# Sequence Variants of a Minibinder against a Flavin Reductase Family Protein

The target was a flavin reductase family protein from Bacteroidaceae, possibly one domain of it: MTKGNLNNLDKSFVQNLSNNWALVTSGASDNYNMMTVNWGGIGFLWNKPVLFIFIRPERYTFEFIEKYDYFSLSFLKDDFSNVHEVCGMQSGRYINKIKETNLNPIITKNGCMLFEESILSVECKKIYSHQMSQMNYENHEFHSMIKDKGSDHKMYIAEIIDIWVND

The starting design was a minibinder of 73 residues: GKKKKRILGFLLFFVVSDEATNEEFQKLFEEMREFHWKNSDDSEALREFAREQNEKNPKIRVFVLPIEAEEDE

Predicted complex (target, then binder):
Amino acid sequence: MTKGNLNNLDKSFVQNLSNNWALVTSGASDNYNMMTVNWGGIGFLWNKPVLFIFIRPERYTFEFIEKYDYFSLSFLKDDFSNVHEVCGMQSGRYINKIKETNLNPIITKNGCMLFEESILSVECKKIYSHQMSQMNYENHEFHSMIKDKGSDHKMYIAEIIDIWVND
Amino acid sequence: GKKKKRILGFLLFFVVSDEATNEEFQKLFEEMREFHWKNSDDSEALREFAREQNEKNPKIRVFVLPIEAEEDE
Repeated sequence: MTKGNLNNLDKSFVQNLSNNWALVTSGASDNYNMMTVNWGGIGFLWNKPVLFIFIRPERYTFEFIEKYDYFSLSFLKDDFSNVHEVCGMQSGRYINKIKETNLNPIITKNGCMLFEESILSVECKKIYSHQMSQMNYENHEFHSMIKDKGSDHKMYIAEIIDIWVND
Repeated sequence: GKKKKRILGFLLFFVVSDEATNEEFQKLFEEMREFHWKNSDDSEALREFAREQNEKNPKIRVFVLPIEAEEDE
């Protein structure tokens, strides 16, 4: 992977996240975990370009993203989309996702974990998080849908530190 | 009890439709970056910017979300 810049973000970011999904990865080189995500966006906060994602507290990756300052958001090459069958449906508590997916890790100078199999990876440093609450839902239908699948999500807003690309 | 909300900042974010070009996306991104840099603490300015963008261009949607804390620590 080579270092890119903000111009590598394009109009398809939200649609790619929603339709093709991404991996959120957090942890250290000797102990990291990843999971599939499909909600989020890009914007600006405190004079920084940011992205935001949503993670349920019961996910194993939640324990990592709470502990570590950095995470990555990686969009995989098309021929690796089956990785999401593992990372979206199974827990790293019970299986070795690293071994099951055969993804090849890359470590940035900040200790952020990326994967060589990505077309685009965003190196992120958390700057804010907020636990979503049932008291703040404007529509009880949405809350009912979320509650049936587990706890309310925690929203993480992170500064975009670096962008990494593959051809 | 009742808690006073404190505004920590404003998240300015956006989406574009499939009908937008990447050039239009990049132009909006840089315009938002520059506007946010100058107005990051100004709720009225950010909301007016979002409103104006949303009115003039059906291919985009710009949002402002206040970032709040429940209490002083």

Every structure, contact and ranking described here was computed, and no binding was measured.

## 1. F13R, F25R and S40T

The first variant carried three replacements in the starting design, which was the first incumbent. On binder strand 1, F13R replaced a phenylalanine packed on target F52. On helix 1, F25R removed one that lay against target L9, D10, K11 and I42. In the loop after the helix, S40T altered a serine hydrogen-bonded to target N47.

The variant was predicted to rank far worse, and the starting design stayed the incumbent. The model no longer placed the binder with confidence, so no new contacts could be read. Two positive charges in place of aromatic rings probably suited these largely nonpolar surroundings poorly, although the three effects cannot be separated.

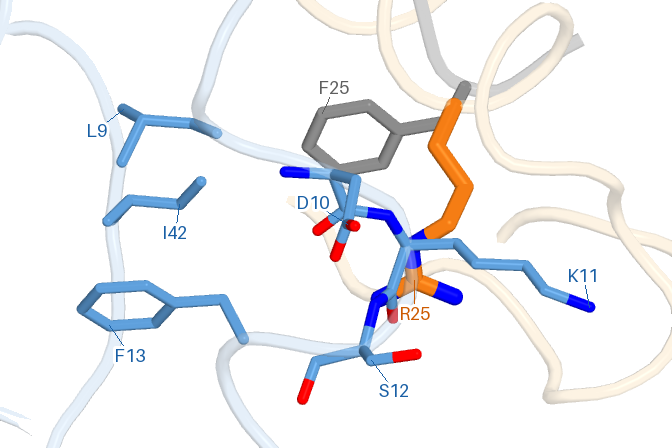
F25R with target L9, D10, K11 and I42, the variant laid onto the earlier design's pose (old side chain gray, new one orange, target blue). In every panel, a dashed line is a polar contact in that particular model; some don't hold up in repeat predictions, and the text doesn't count them.

## 2. L12V, F14V and F25Y

Two of these replacements were on strand 1. L12V sat where the binder's backbone paired with the backbone of target F44, and F14V shortened a side chain packed on target I42. On helix 1, F25Y kept the ring facing target L9, D10, K11 and I42 but added a hydroxyl.

Again the predicted ranking was far worse, and the incumbent was retained. No dependable placement emerged. The added polarity at position 25 may have contributed, but the contacts do not show which replacement mattered.

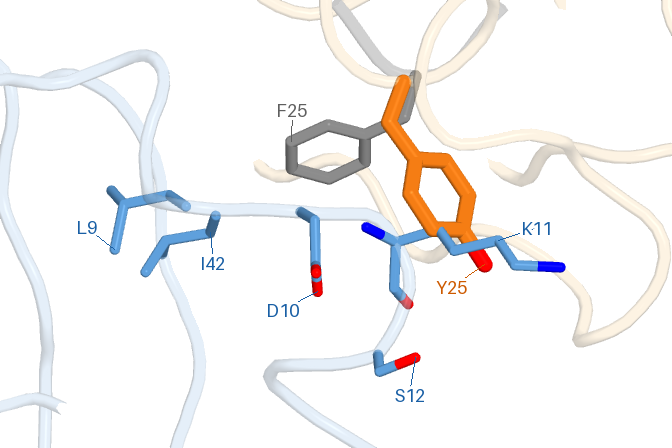
F25Y with target L9, D10, K11 and I42, the variant laid onto the earlier design's pose.

## 3. F14Y and L65I

F14Y put a hydroxyl on the strand 1 ring that packed on target I42. L65I, on strand 2, exchanged one aliphatic side chain for another of equal size at a position only grazing target M155.

The incumbent held its place, since this variant ranked far worse in the predictions. Its modelled pose was unreliable. A polar group beside nonpolar I42 is a plausible cost, whereas the slight contact at position 65 offers little explanation.

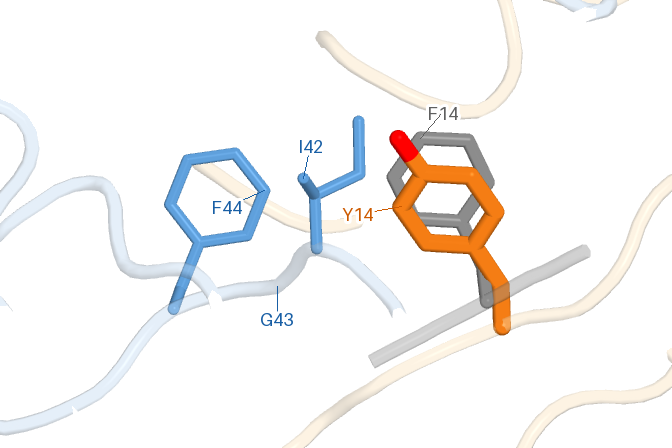
F14Y with target I42, G43 and F44.

## 4. L12Y, M32E and E68S

L12Y enlarged the strand 1 residue whose backbone bonded to that of target F44. M32E, on helix 1, replaced a methionine packed on the same phenylalanine. E68S shortened a strand 2 residue whose backbone was hydrogen-bonded to target Y128.

Computed ranking fell far below the incumbent, which was kept, and the complex could not be modelled confidently. A negative charge at position 32, facing the nonpolar ring of F44, was a likely contributor, but its share cannot be isolated.

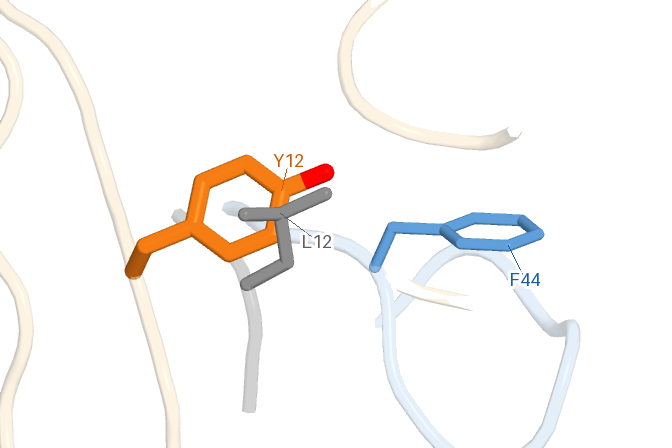
L12Y with target F44.

## 5. F13Y, A20V and Q26F

F13Y added a hydroxyl to the strand 1 ring on target F52. A20V enlarged a loop residue whose backbone was hydrogen-bonded to target K11. Q26F, on helix 1, replaced a glutamine whose side chain was hydrogen-bonded to the backbone of target N7 and L9.

This variant was predicted to rank better than the starting design and became the incumbent, so Y13, V20 and F26 were all carried forward. Y13 still packed on F52, and V20 kept its backbone bond. F26 gave up the glutamine's hydrogen bonds and packed on target N7 and D10. Elsewhere, F14 lost its packing on I42, and F25 its packing on L9 and I42. The larger aromatic surface at position 26 may have outweighed these losses, but the variant did not isolate it.

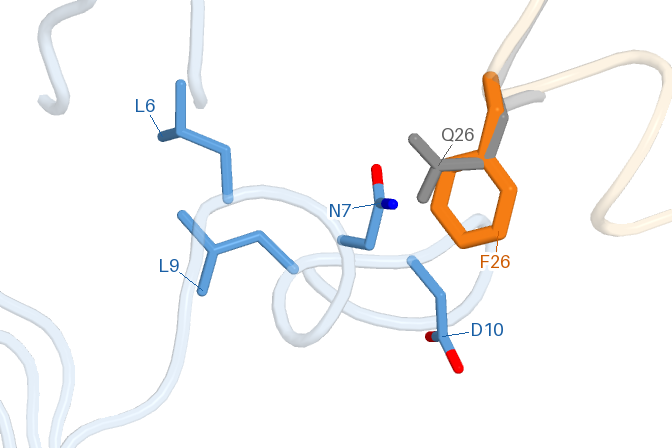
Q26F with target L6, N7, L9 and D10.

## 6. Y13F and F26Q

Here two of the three newly adopted residues returned to their starting identities, while V20 remained. Y13F removed the hydroxyl from the ring on target F52, and F26Q removed the ring packed on target N7 and D10.

The reversal ranked worse than the incumbent in the predictions and was not adopted. F13 packed on F52 as before. Q26 regained its hydrogen bonds to the backbone of N7 and L9 and also packed on N7, while F29 gained contact with target L6. Evidently V20 alone did not supply the whole earlier gain. Loss of aromatic surface at position 26 is a reasonable inference, though Y13 could also have contributed.

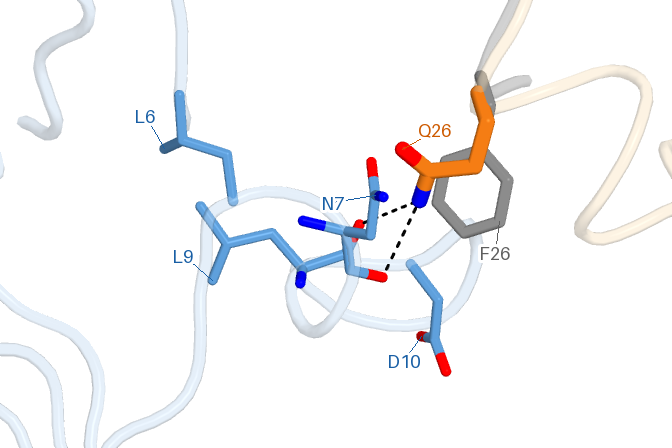
F26Q with target L6, N7, L9 and D10.

## 7. F10N, V16Y and F25M

F10N replaced a strand 1 phenylalanine that made only slight contact with target F44 and L45. V16Y enlarged a valine packed on target K11 at the end of the same strand. F25M exchanged the helix 1 ring, now against target D10 and K11, for a flexible, nonpolar chain.

Far worse was the predicted verdict, and the incumbent stood. The variant yielded no trustworthy pose. Loss of the ring at position 25 may have mattered, but the crowding or polarity introduced by the other two replacements could have done so as well.

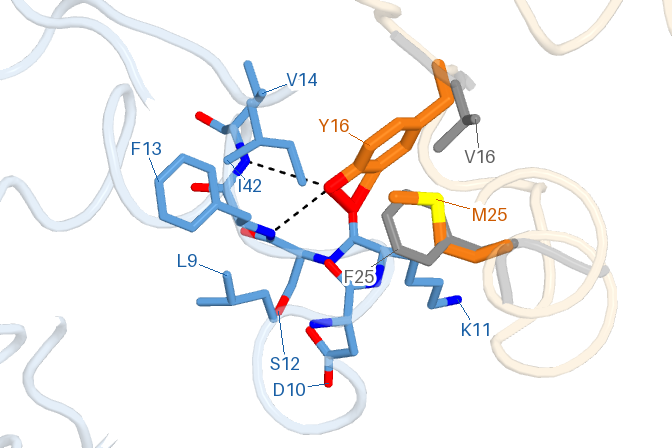
V16Y and F25M with target L9, D10, K11 and I42 among the residues drawn.

## 8. V16P, N22D and H36Y

V16P changed the strand 1 valine on target K11. N22D gave a negative charge to a helix 1 residue that packed on target D10 and K11 and hydrogen-bonded to the backbone of K11. H36Y replaced a histidine that was hydrogen-bonded to the backbone of target F44 and packed on F44, L45 and W46.

Although the binder was still placed confidently, its predicted ranking was far worse, and the incumbent remained. P16 kept its packing on K11. D22 lost both its contact with D10 and its hydrogen bond, consistent with repulsion between two acidic side chains. Y36 packed on F44, L45 and N47 and bonded to the backbone of W46 instead of F44. D18 lost its backbone bond to K11, and F29 its contact with I42, despite new packing by L11, F14 and V20. No single replacement can be blamed.

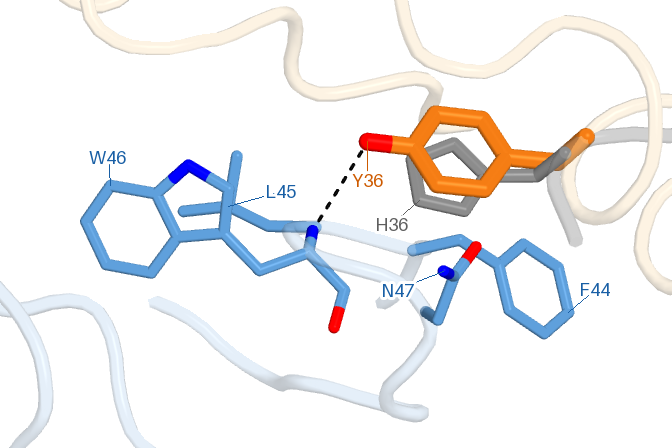
H36Y with target F44, L45, W46 and N47.

## 9. Y13H, V20Y and R33T

Y13H replaced the strand 1 tyrosine on target F52 with a smaller, more polar ring. V20Y enlarged the loop residue whose backbone bonded to target K11. R33T shortened a helix 1 arginine packed on target F44.

The incumbent survived, because the variant ranked far worse by prediction. Its complex was not modelled with confidence. Reduced contact surface at positions 13 and 33 is one possible reason, but the cause remained unresolved.

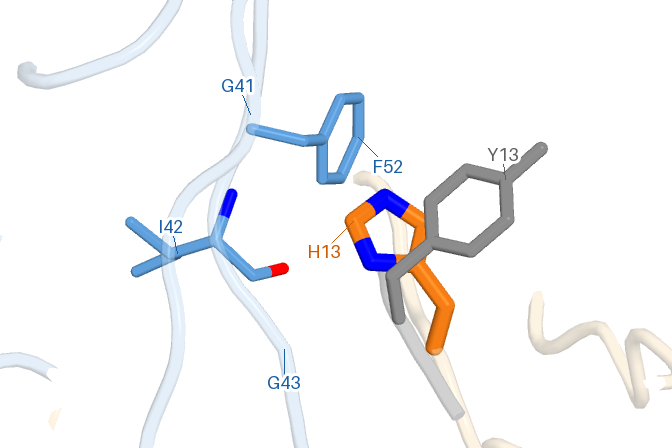
Y13H with target F52, I42 and G43 among the residues drawn, the variant laid onto the earlier design's pose.

## 10. L11Q, F25M and I67L

L11Q placed a polar amide where a strand 1 leucine had packed on target F52. F25M again removed the helix 1 ring from target D10 and K11. I67L changed the shape of a strand 2 side chain lying on target L45 and Y128.

In the computed ranking this variant fell far behind, leaving the incumbent unchanged. The model settled on no reliable arrangement. Polarity at position 11, against the nonpolar ring of F52, probably counted against it, although F25M was present here too.

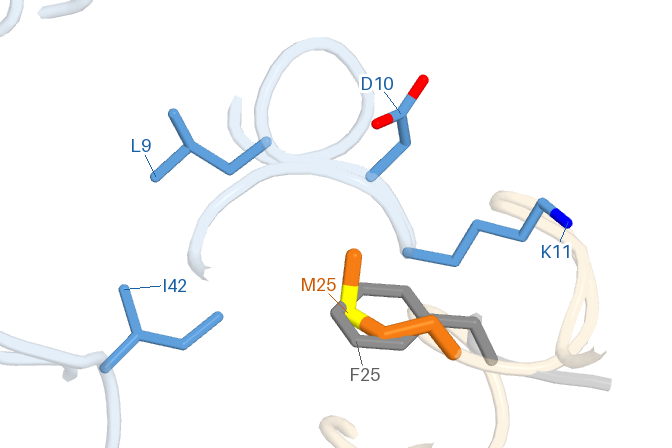
F25M with target L9, D10, K11 and I42, the variant laid onto the earlier design's pose.

## 11. Y13T, F14Y and N22W

Y13T removed the strand 1 ring from target F52. F14Y added a hydroxyl to a neighbour that now only grazed target I42 and F44. N22W replaced the helix 1 asparagine, which packed on target D10 and K11 and hydrogen-bonded to the backbone of K11, with a bulky indole.

The predicted result was far worse, so the incumbent was kept. No confident complex was obtained. Tryptophan lacks asparagine's amide and is much larger, which may have disfavoured it at position 22, but the three changes came together.

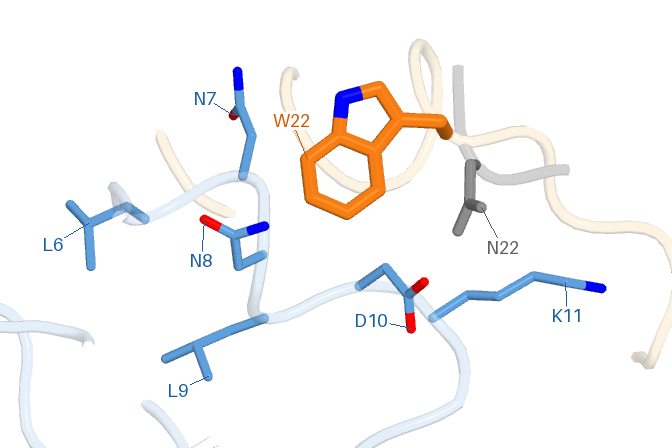
N22W with target N7, L9, D10 and K11 among the residues drawn, the variant laid onto the earlier design's pose.

## 12. T21S and F26D

T21S trimmed a methyl group from a loop residue in marginal contact with target K11. F26D replaced the helix 1 ring packed on target N7 and D10 with a short acidic side chain.

This variant ranked worse than the incumbent by prediction and was set aside. S21 still only grazed K11. D26 retained no more than slight contact with N7 and L9, although F29 gained packing on target L6. The lost aromatic surface, together with a negative charge near D10, offers a likely explanation.

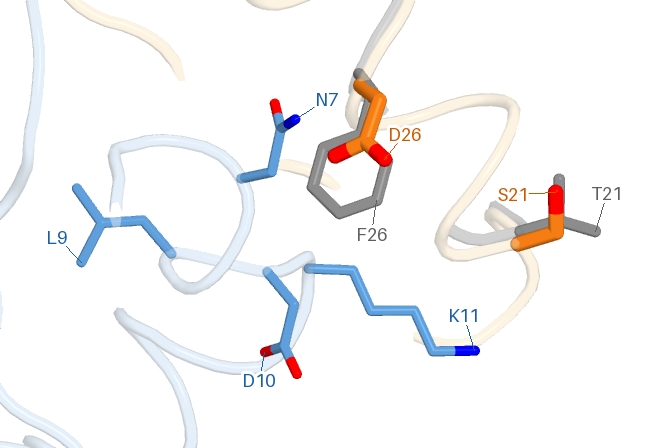
F26D and T21S with target N7, L9, D10 and K11.

## 13. F14V and W37K

F14V shortened the strand 1 side chain that grazed target I42 and F44. W37K, on helix 1, replaced a tryptophan packed on target N47 with a charged, flexible chain.

A better predicted ranking made this variant the incumbent, and both V14 and K37 were carried forward. V14 made slight contact with I42 alone, and K37 was only marginally in touch with N47. S40 lost its hydrogen bond to N47, while F29 gained packing on target L6 and G43. The fuller contact of F29 may have helped, but the contacts do not fully explain the gain or divide it between the two replacements.

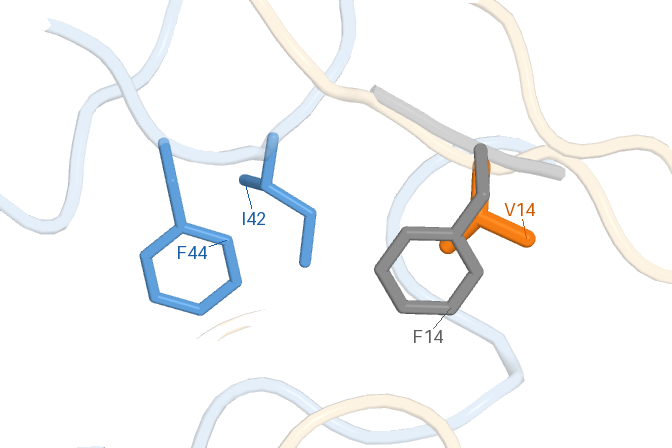
F14V with target I42 and F44.

## 14. L11F and S40R

L11F put a larger aromatic side chain at the strand 1 position packed on target F52. S40R placed a long, charged one in the loop, where serine now made only slight contact with target N47.

The incumbent was not displaced, for the variant was predicted to rank far worse. Its pose could not be assigned confidently. Added bulk at either position may have been poorly accommodated, but which one mattered is unknown.

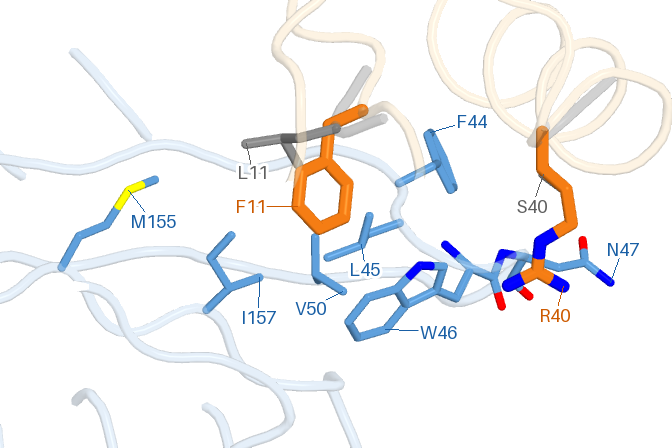
L11F and S40R with target F44, L45, W46, N47, V50, M155 and I157, the variant laid onto the earlier design's pose.

## 15. L8V and M32Y

L8V shortened the strand 1 residue whose backbone was hydrogen-bonded to target W46. M32Y replaced the helix 1 methionine on target F44 with a larger, more polar aromatic residue.

Once more the computed ranking was far worse and the incumbent stayed. The complex lacked a dependable pose. The size and polarity of tyrosine may have suited position 32 badly, but L8V was not tested apart from it.

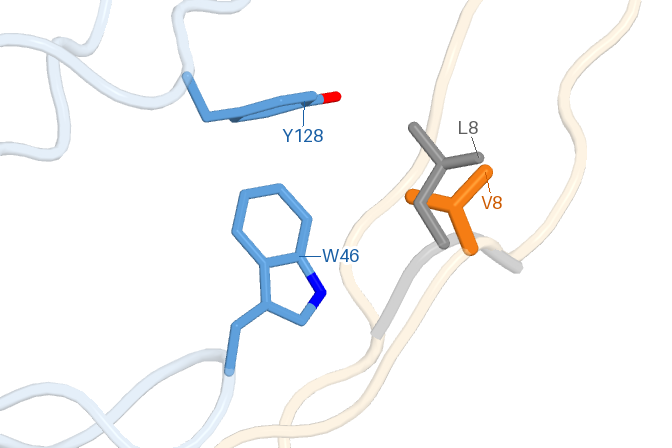
L8V with target W46 and Y128, the variant laid onto the earlier design's pose.

## 16. N22M, F29Y and E68R

N22M removed the amide that hydrogen-bonded to the backbone of target K11 from a helix 1 residue also packed on D10 and K11. F29Y added a hydroxyl to the helix 1 ring on target L6, I42, G43 and F44. E68R reversed the charge of the strand 2 residue whose backbone bonded to target Y128.

Predicted to rank far worse, the variant left the incumbent in place. Modelling gave no secure placement. Loss of the amide at position 22 is a plausible contributor, but the contacts cannot apportion the effect.

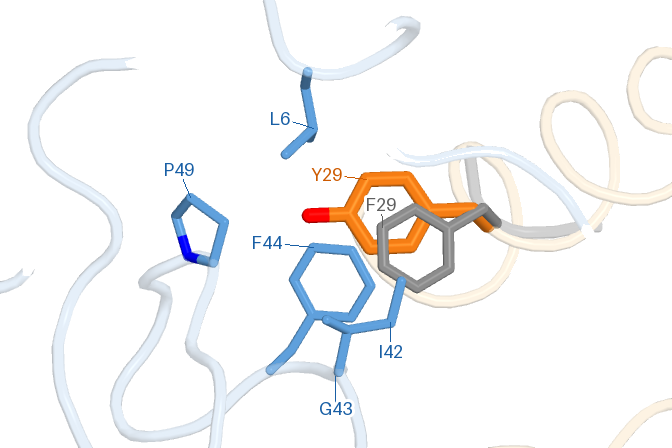
F29Y with target L6, I42, G43 and F44 among the residues drawn, the variant laid onto the earlier design's pose.

## 17. L11T, V20A and E68I

L11T replaced the strand 1 leucine on target F52 with a smaller, more polar residue. V20A restored the starting alanine in the loop, where the backbone bonded to target K11. E68I exchanged a charged strand 2 side chain for a nonpolar one, at a position bonded through its backbone to target Y128.

The outcome was far worse by prediction, with the incumbent retained and no credible pose recovered. Reduced nonpolar surface at position 11 may have contributed. V20A seems a less likely sole cause, since the starting design had been modelled with alanine there.

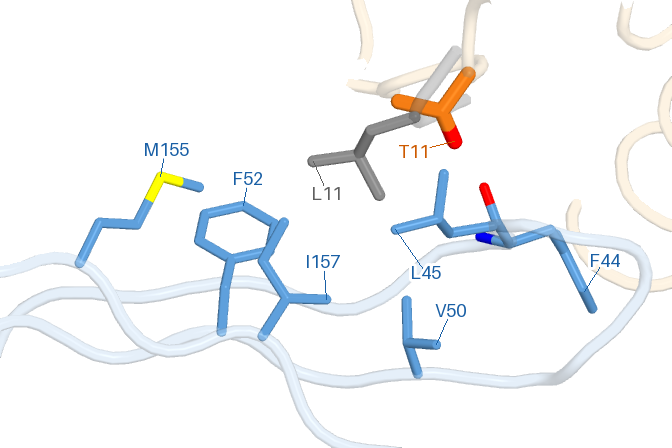
L11T with target F44, L45, V50, F52, M155 and I157, the variant laid onto the earlier design's pose.

## 18. L8F, F10H and F29Y

L8F enlarged the strand 1 residue whose backbone bonded to target W46. F10H changed a side chain in slight contact with target F44 and L45. F29Y again added a hydroxyl to the helix 1 ring on target L6, I42, G43 and F44.

The variant ranked worse than the incumbent in the predictions and was not adopted. F8 kept its backbone bond, and H10 made the same slight contacts. Y29 packed on I42 and F44 and hydrogen-bonded to the backbone of G43, but lost its packing on L6. N22 also gained a hydrogen bond to D10. Greater polarity and the lost L6 contact at position 29 may have outweighed the new bonds.

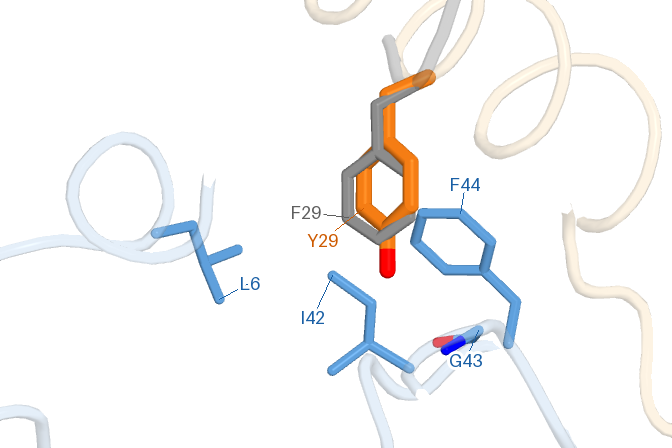
F29Y with target L6, I42, G43 and F44.

## The overall best design

The variant combining F14V and W37K with the earlier F13Y, A20V and Q26F remained the overall best. It was predicted to rank far better than the starting design, with a confidently modelled interface: GKKKKRILGFLLYVVVSDEVTNEEFFKLFEEMREFHKKNSDDSEALREFAREQNEKNPKIRVFVLPIEAEEDE

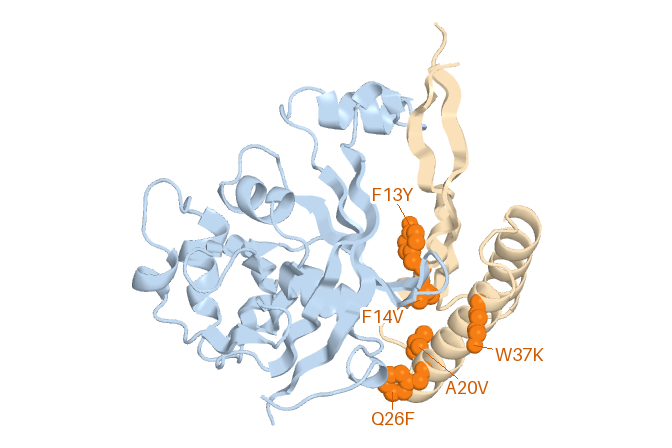
The whole final complex, with the target pale blue, the binder pale orange, and the side chains that differ from the start shown as orange spheres.

## What this target wants from a binder

The predictions favored a largely nonpolar helix 1 face. F25 lay against target D10 and K11, F26 against N7 and D10, F29 against L6, I42, G43 and F44, and M32 against F44. Phenylalanine was the best-supported choice at position 26, where both glutamine and aspartate accompanied poorer rankings. At position 25, no variant with arginine, tyrosine or methionine succeeded, but each carried other replacements. Tyrosine at position 29 was compatible with a confident pose, yet neither variant containing it improved the ranking.

Polar side chains also had a place on the helix. N22 and H36 reached the target backbone at K11 and F44, respectively, and none of the variants that replaced them advanced. Their individual importance remains unproven.

On strand 1, the predictions favored leucine at position 11 and an aromatic residue at position 13, both against target F52. Glutamine, phenylalanine and threonine at position 11 all appeared in far worse variants. At position 13, tyrosine and phenylalanine both packed on F52, but their relative merits were not isolated. Valine at position 14 belonged to the best design, though it had also appeared in a failed combination.

Backbone bonds from L8, L12, D18, V20 and E68 linked the binder to target W46, F44, K11 and Y128. Changes at four of these positions, all but D18, were tried only in combination, so they do not establish strict side-chain requirements. Lysine at position 37 was accepted at the edge near N47, where little contact was needed.

The cautious course is to preserve the nonpolar helix face and the backbone pairing, to avoid placing charge against target F44 or acidic groups near D10, and to test replacements singly where combinations left the cause unclear.